The target is a Suppressor of fused-like domain-containing protein from Pseudomonadota.

Target sequence: MENFNPNASYAERLKCASESRREHLQACFSGPFYALTSMMGPMNDGPDWPSNAAWLAFGHGDTAGIISDGLSDPWTNTKLSSNGLGLEVFVNSPDVAFLEDNPMAIADTWLFPMIAEISHTLAMYPRLCDKLRAGNLLSLRFNIEHIKDGRGLVGVLLHIPPKMRSLPMAQGEVSLVAATLLTTEELRWLVGKGDSGRAQLHHLLNKVGVGQLSLARRDSVLPSVVEAS

Starting minibinder sequence: MSGLPLSEVKRLLDKYRSPDHPVALSQPKKGEPFTPMAFKGVKSEEELKEKLRRLSFIYNEIYVEYDGKIFYAKDGKVKLLEKREKR

Modelled complex:
């Protein structure tokens, strides 16, 4: 088990955190993992990640996934033990093939701009991370060109699966956040419903087996309502 | 454990090459296999080299081809290994 060393350099602390995180991810997902990184970050006017904006691509059963790999890195401006934002976020889809002979092809799918937008939003608004760690569900909306609704918006529901809460990594506890792509009807239905509405929608998503999955095209899990569109 | 022979680096970089973004070969820990890594949103050589320098504190060794040049990064240092003809 790796322990915090207050005399370790930042580079040593970063490597320790990355290695500890990888071990927990290997227990949660099938792997293997392949790295993705983005130039969007503090140097390029992007949101402040603790160190680097990065992701890992992986296969998991019949699905392909991407998980952030840096939101829980130690902050660069402290020598104290730090788990960054205390979470990493993943997206998982049966609609995207994980190609063992070309694993980096996933970087050109709609999964990447989706996970990148979610990751950057969490980095930009640390209070959202606090709400997730406290056990709240969140809905987010953003513009993704590849999977826009008729108004150019995409909605996601975020939650921490129980088995992925507060994993004991080397620099502190880290939770893994699952992202589920919502239909336009589901996103519209959530307006004004607060925490109870998000919990109800999550329950319905789980009943059909997509509570931790994102599908580019699916029917709403809400009861059919002709006038709702 | 030292890096890959240059001929093997070139073979693997060619295998994983993408028209949409640079691809690197990265070794997470000493003694582990090199695996592909994608770089999204690269706008300049200078930005790439700085990102590589930072990543070389996370990954043991990294090779990447950008704009006909093969760079190598380890322990906070970035070297130009070779200039190739552009694709």
């Amino acid at each position: 088990m790796e322990n915090f060393n207050p005399n370790a350099s930042y580079a040593e602390r970063l490597k320790c955190a990355s290695e500890s995180r990888r071990e927990h991810l290997q227990a949660c997902f099938s792997g293997p993992f392949y790295a993705l990184t983005s130039m969007m970050g503090p140097m390029n006017d992007g949101p402040d990640w603790p160190s680097n904006a990065a992701w890992l691509a992986f296969g998991h059963g019949d699905t392909a996934g991407i998980i952030s790999d840096g939101l829980s890195d130690p902050w660069t401006n402290t020598k104290l033990s730090s788990n960054g934002l205390g979470l990493e976020v993943f997206v998982n889809s049966p609609d995207v093939a994980f190609l063992e002979d070309n694993p980096m092809a996933i970087a050109d799918t709609w999964l990447f701009p989706m996970i990148a937008e979610i990751s950057h939003t969490l980095a930009m608004y640390p209070r959202l991370c606090d709400k997730l760690r406290a056990g709240n569900l969140l809905s987010l909306r953003f513009n993704i060109e590849h999977i826009k609704d008729g108004r150019g918006l995409v909605g996601v529901l975020l939650h921490i699966p129980p088995k992925m809460r507060s994993l004991p990594m080397a620099q502190g506890e880290v939770s893994l956040v699952a992202a589920t792509l919502l239909t336009t009807e589901e996103l519209r239905w959530l307006v004004g419903k607060g925490d109870s509405g998000r919990a109800q929608l999550h329950h319905l998503l789980n009943k059909v087996g997509v509570g931790q999955l994102s599908l580019a095209r699916r029917d709403s899990v809400l009861p059919s309502v002709v006038e709702a569109s | 454990m030292s890096g890959l022979p240059l001929s093997e680096v070139k073979r693997l970089l060619d295998k994983y090459r993408s028209p949409d973004h640079p691809v690197a070969l990265s070794q997470p820990k000493k003694g582990e296999p090199f695996t592909p890594m994608a770089f999204k949103g690269v706008k300049s050589e200078e930005e790439l080299k700085e990102k590589l320098r930072r990543l070389s504190f996370i990954y043991n060794e990294i090779y990447v081809e950008y704009d006909g040049k093969i760079f190598y990064a380890k322990d906070g240092k970035v070297k130009l290994l070779e200039k190739r003809e552009k694709r």

All structures and binding outcomes described here were predicted by computation, not measured.

## Step 1: A38K

Binder Ala38, in strand 2, made backbone hydrogen bonds with target Ala35 and Thr37 and rested against target Met104. Carrying A38K, the design was predicted to bind far more weakly than the start, and the substitution was dropped. No reliable binding arrangement emerged. A long, charged side chain probably could not fit where the two proteins' strands paired.

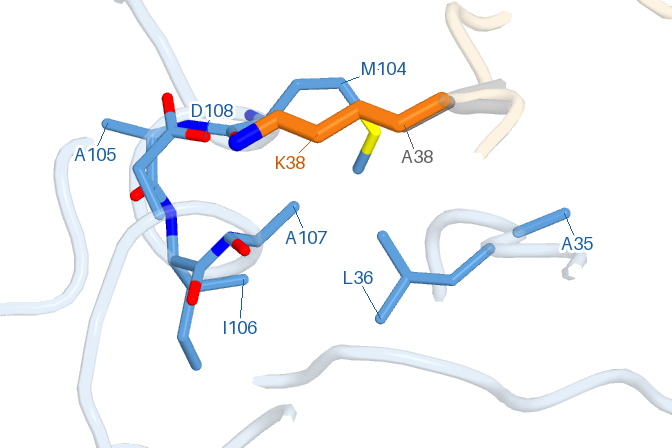
A38K laid onto the earlier design's pose, with the old side chain gray, the new one orange, and target residues including Ala35, Leu36 and Met104 blue. These views use one predicted model apiece and draw its polar contacts as dashes; the text counts only contacts that most of the models share.

## Step 2: P19S

Binder Pro19 lay in a loop and had no consistent contact with the target. P19S registered as essentially no change in predicted binding and was not kept. Serine did not engage the target either, suggesting that this position mattered little to the interface.

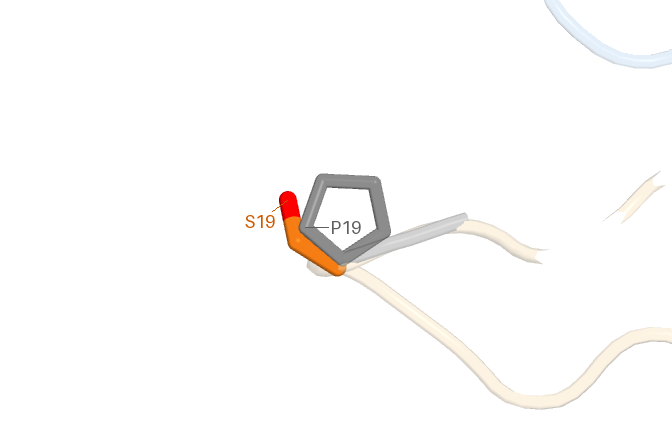
P19S, with no target residue near enough to be drawn.

## Step 3: K29S and R54K

Binder loop residue Lys29 leaned on target Glu19, while Arg54, in binder helix 2, only grazed target Met43, Ser51 and Asn52. With K29S and R54K, the modelled complex seemed about as tightly bound as the start, and neither was retained. Ser29 hydrogen-bonded to target Glu19, and Lys54 made no lasting contact. Exchanging one contact for another and giving up marginal ones apparently cost little.

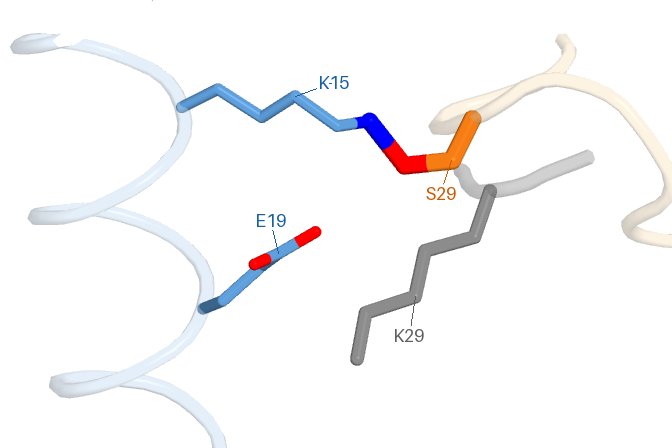
K29S beside target Lys15 and Glu19.

## Step 4: K40L and Y59N

Lys40, in binder strand 2, paired its backbone with target Thr37 and Met39. It also formed a salt bridge with target Asp108, hydrogen-bonded to the Ala107 backbone and touched Phe112. Binder loop residue Tyr59 lay against target Ala35. Carrying K40L and Y59N, the design was expected to bind about as well as the start, which remained the best design so far.

Leu40 kept the backbone bonds and packed against target Thr37 and Phe112. Asn59 had no regular partner, while binder Val23 gained contact with target Met104. Added nonpolar packing may have offset the loss of lysine's polar interactions.

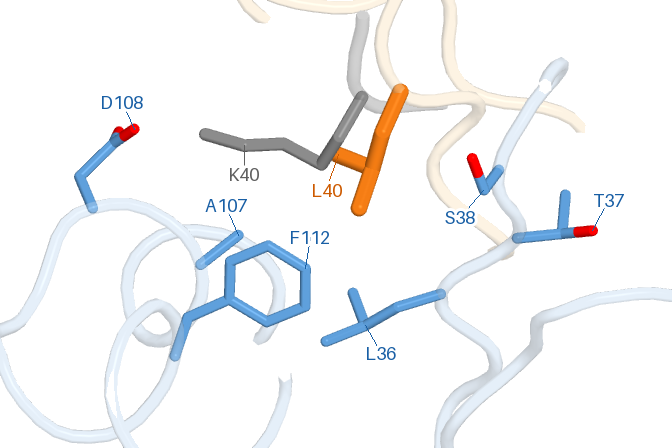
K40L among target residues including Thr37, Ala107, Asp108 and Phe112.

## Step 5: H21D and I58L

Binder loop residue His21 hydrogen-bonded to target Asp108, and Ile58, in binder helix 2, touched target Leu14. Together, H21D and I58L were a predicted improvement on the start, and both were carried forward.

Leu58 still met target Leu14. Asp21 touched target Met104 but placed its negative charge near that of Asp108. Binder Thr35 lost its packing against target Tyr34, and binder Lys51 lost a hydrogen bond to the target Ala53 backbone. These contacts did not readily explain the gain, and neither substitution was tested alone.

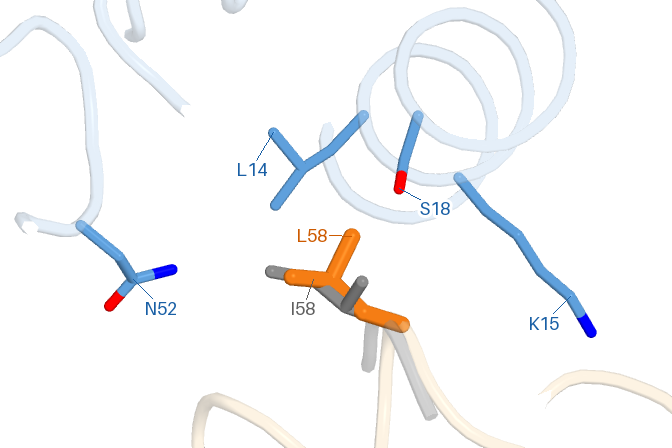
I58L near target Leu14, Lys15, Ser18 and Asn52.

## Step 6: F39H

Phe39, in binder strand 2, packed against target Thr37. With F39H, the modelled complex seemed far more loosely bound than with the best design so far, so phenylalanine stayed. The variant could not be placed on the target with confidence. Histidine is aromatic but smaller and more polar, which suggested that this position needed a substantial hydrophobic surface.

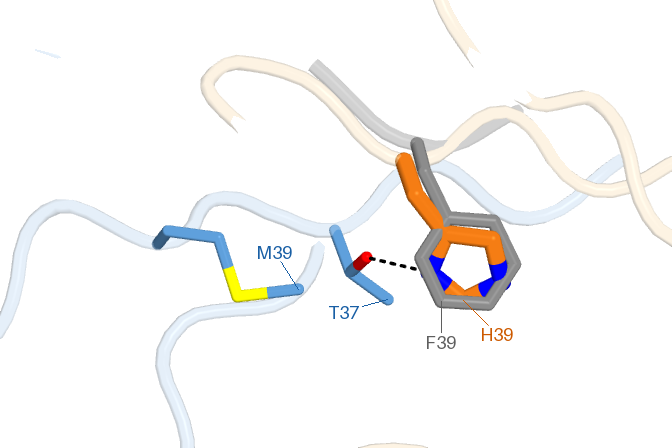
F39H beside target Thr37 and Met39.

## Step 7: A38Y and K51A

Binder Ala38 sat in the paired strand against target Met104. Lys51, in binder helix 2, lay along target Thr37 and Met39 and hydrogen-bonded to Thr37 and the Ser38 backbone. Carrying A38Y and K51A, the binder was predicted to be far weaker than the best design so far, and the pair was discarded.

The model gave no dependable complex. Tyrosine may have crowded the strand pairing, as suspected for lysine at position 38, while alanine could not supply the side-chain hydrogen bonds of Lys51. Their separate costs were unknown.

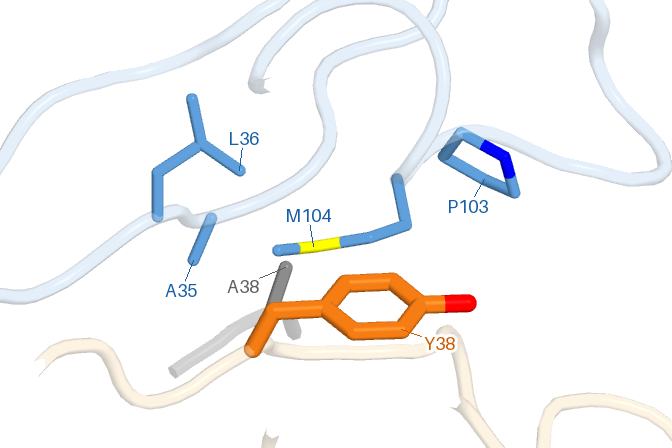
A38Y near target Ala35, Leu36, Pro103 and Met104.

## Step 8: K29L and F39V

Binder Lys29 contacted target Glu19 from its loop, and binder Phe39 covered target Thr37. K29L with F39V amounted to a large predicted regression from the best design so far and was rejected. The binder's placement became uncertain. Valine may have been too small to replace phenylalanine, although putting leucine beside the target's charged Glu19 could also have contributed.

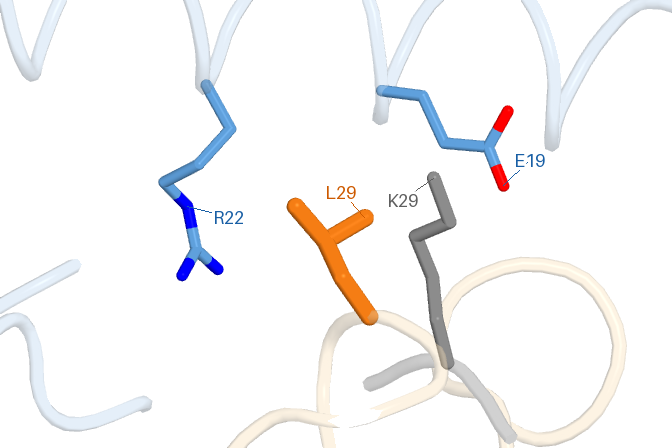
K29L beside target Glu19 and Arg22.

## Step 9: K15H and K51Y

Lys15, in binder helix 1, only brushed target Asp101, whereas binder Lys51 engaged target Thr37, Ser38 and Met39. With K15H and K51Y, the computed complex seemed more loosely bound, leaving the best design so far unchanged. No trustworthy contacts could be read from it. Position 51 was the likelier cause, since a rigid ring would struggle to reproduce lysine's flexible reach and hydrogen bonds, but K51Y was not isolated.

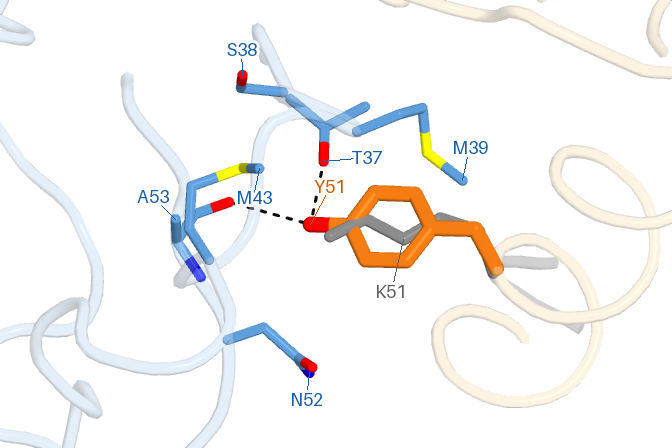
K51Y among target residues including Thr37, Ser38 and Met39.

## Step 10: F57Y and L58S

In binder helix 2, Phe57 and Leu58 rested on target Ala11 and Leu14, respectively. Carrying F57Y and L58S, the binder was expected to be weaker than the best design so far, and both were set aside.

Tyr57 kept the Ala11 contact, but Ser58 only skimmed target Leu14, Ser18 and Asn52. Elsewhere, binder Lys40 gained packing against target Ala107, and binder Lys51 regained its bond to the target Ala53 backbone. Lost hydrophobic packing at position 58 was a plausible cause, though the added hydroxyl at 57 could not be excluded.

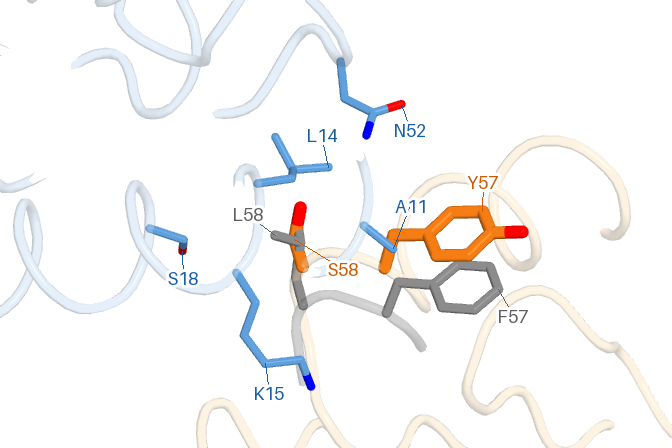
L58S and F57Y with target residues including Ala11, Leu14, Ser18 and Asn52.

## Step 11: P28Q and F39Q

Binder loop residue Pro28 had no stable target contact, and binder Phe39 lay against target Thr37. P28Q with F39Q marked a large drop in predicted binding from the best design so far and went no further. No convincing docking was found. As with histidine, a polar side chain at 39 probably suited the site poorly, although removing proline might also have loosened the loop.

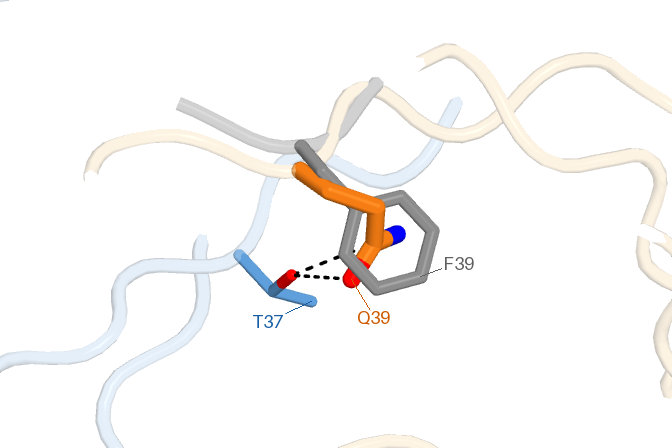
F39Q beside target Thr37.

## Step 12: F39H and K51R

Binder Phe39 and Lys51 both met target Thr37, with the lysine also reaching target Ser38 and Met39. With F39H and K51R, the modelled complex seemed far looser than with the best design so far, and neither was adopted. The binding geometry was unresolved. F39H alone had already caused a large predicted loss, so this step said little about arginine at 51.

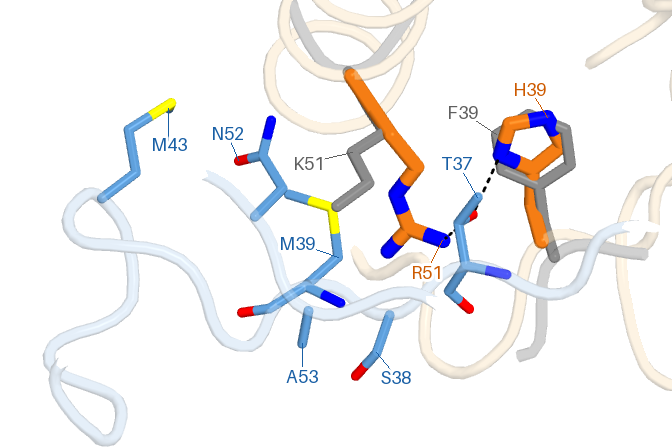
K51R and F39H near target residues including Thr37, Ser38 and Met39.

## Step 13: F57Q

Phe57, in binder helix 2, rested against target Ala11. Carrying F57Q, the binder was predicted to be far weaker than the best design so far, and phenylalanine was retained. The variant had no well-defined position on the target. Glutamine's flexible, polar side chain was probably a poor replacement for an aromatic ring against this nonpolar spot.

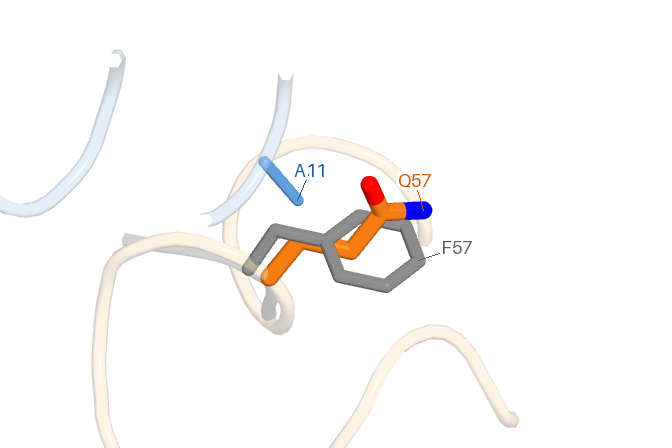
F57Q laid onto the earlier design's pose, beside target Ala11.

## Step 14: D20N

Binder loop residue Asp20 had no persistent contact in the best design so far, although it had lain close to target Asp108 at the start. D20N came out as an improvement in predicted binding and was carried forward with H21D and I58L. Asn20 hydrogen-bonded to target Asp108. A neutral amide of similar size likely helped by easing charge repulsion and offering a hydrogen-bond donor to the target's carboxylate.

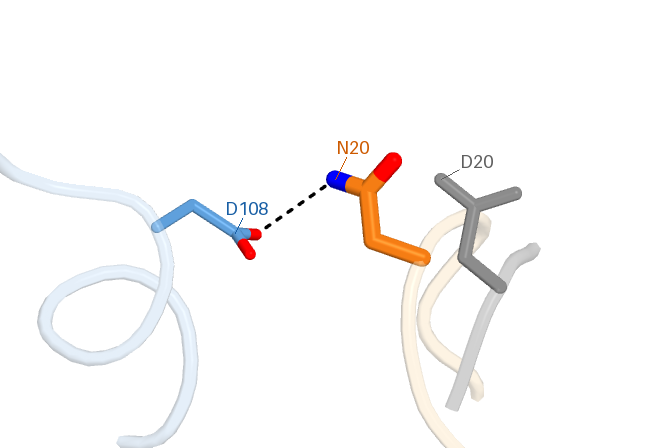
D20N beside target Asp108.

## Step 15: F39S and R54Q

Binder Phe39 still touched target Thr37, and Arg54, in binder helix 2, now hydrogen-bonded to target Asn52. With F39S and R54Q, the computed complex seemed far more loosely bound than with the best design so far, and both were dropped. No reliable interface was obtained. Small, polar serine fitted the pattern of earlier losses at 39, leaving the contribution of R54Q unclear.

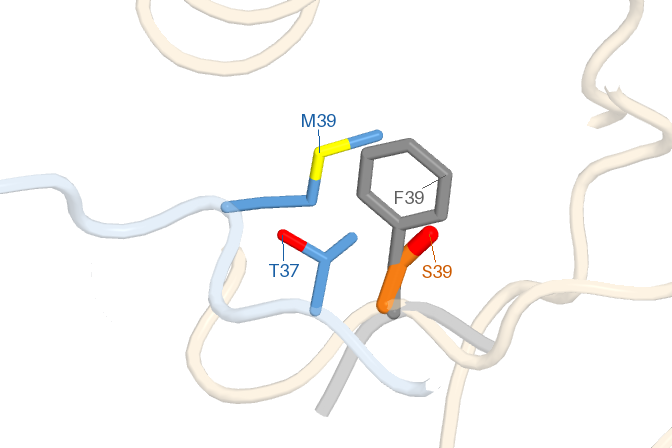
F39S near target Thr37 and Met39.

## Step 16: T35M and K40Y

In binder strand 2, Thr35 lightly touched target Tyr34, while Lys40 held its backbone pairing and its contacts with target Ala107, Asp108 and Phe112. Carrying T35M and K40Y, the binder was expected to be weaker than the best design so far, and the pair was not kept.

Met35 only grazed target Phe33, Ala35 and Leu56, and binder Pro28 gained contact with target Arg22. Tyr40 preserved the backbone pairing and Phe112 contact but lost the salt bridge and the Ala107 hydrogen bond. The K40L variant had lost those too without a net penalty, so tyrosine's shape, T35M or the changed surrounding sequence may have made the difference.

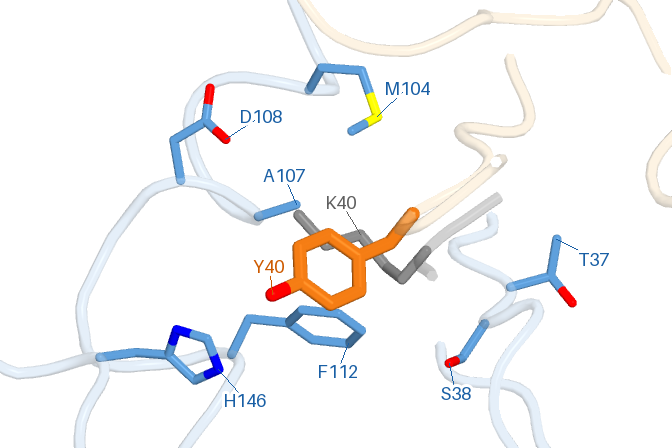
K40Y among target residues including Thr37, Ala107, Asp108 and Phe112.

## Step 17: P28Y and F39I

In the best design so far, binder loop residue Pro28 had no regular partner, and binder Phe39 packed against target Thr37. P28Y with F39I represented a large predicted improvement, and both were kept.

Tyr28 lay against target Ser18, Glu19 and Arg22, hydrogen-bonding to the Ser18 side chain and the backbones of Ser18 and Glu19. Ile39 maintained the Thr37 contact. Binder Lys40 and Phe57 gained packing against target Ser38 and Phe4, respectively. Tyrosine plausibly anchored the loop to the target helix, while isoleucine, larger than valine, may have preserved enough hydrophobic bulk. Neither was tested alone, so the gain belonged to the pair.

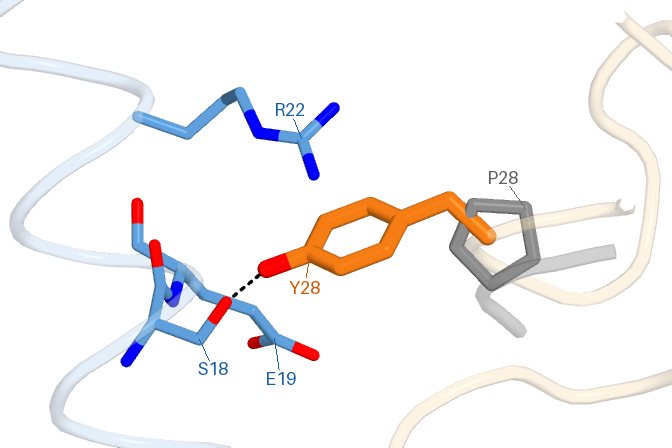
P28Y beside target Ser18, Glu19 and Arg22.

## The resulting design and the target's preferences

The best design overall carried D20N, H21D, P28Y, F39I and I58L. It was predicted to bind far better than the start, with a confidently modelled interface.

Final sequence: MSGLPLSEVKRLLDKYRSPNDPVALSQYKKGEPFTPMAIKGVKSEEELKEKLRRLSFLYNEIYVEYDGKIFYAKDGKVKLLEKREKR

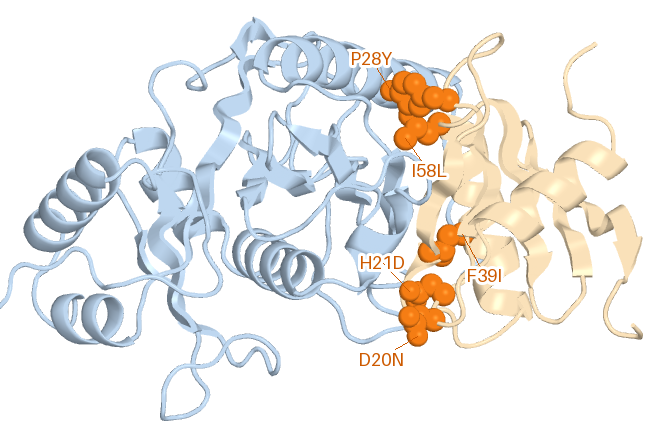
The whole final complex, with the target pale blue, the binder pale orange and side chains that differ from the start shown as orange spheres.

The predictions favored an interface built on binder strand 2, with positions 38 and 40 pairing through their backbones with target Ala35, Thr37 and Met39. Position 38 did best as a small alanine, and position 39 as a sizeable hydrophobic residue, phenylalanine or isoleucine. Lysine at 40 reached target Asp108 and Phe112, though leucine was tolerated alongside Y59N.

In binder helix 2, the favored designs kept Lys51 against target Thr37 through Met39, a nonpolar ring at 57 near the target's N-terminal region (finally Phe4 and Pro6), and an aliphatic residue at 58 against target Leu14. In the binder loops, they had a neutral hydrogen-bond donor at 20 facing target Asp108 and, together with Ile39, a tyrosine at 28 against target Ser18, Glu19 and Arg22.

The predictions argued most directly against a long side chain at binder position 38 and polar replacements at 39 or 57. Valine at 39, tyrosine at 40, serine at 58 and replacements for Lys51 also appeared only in designs predicted to be weaker, but always alongside a second substitution, so the case for avoiding them was less certain.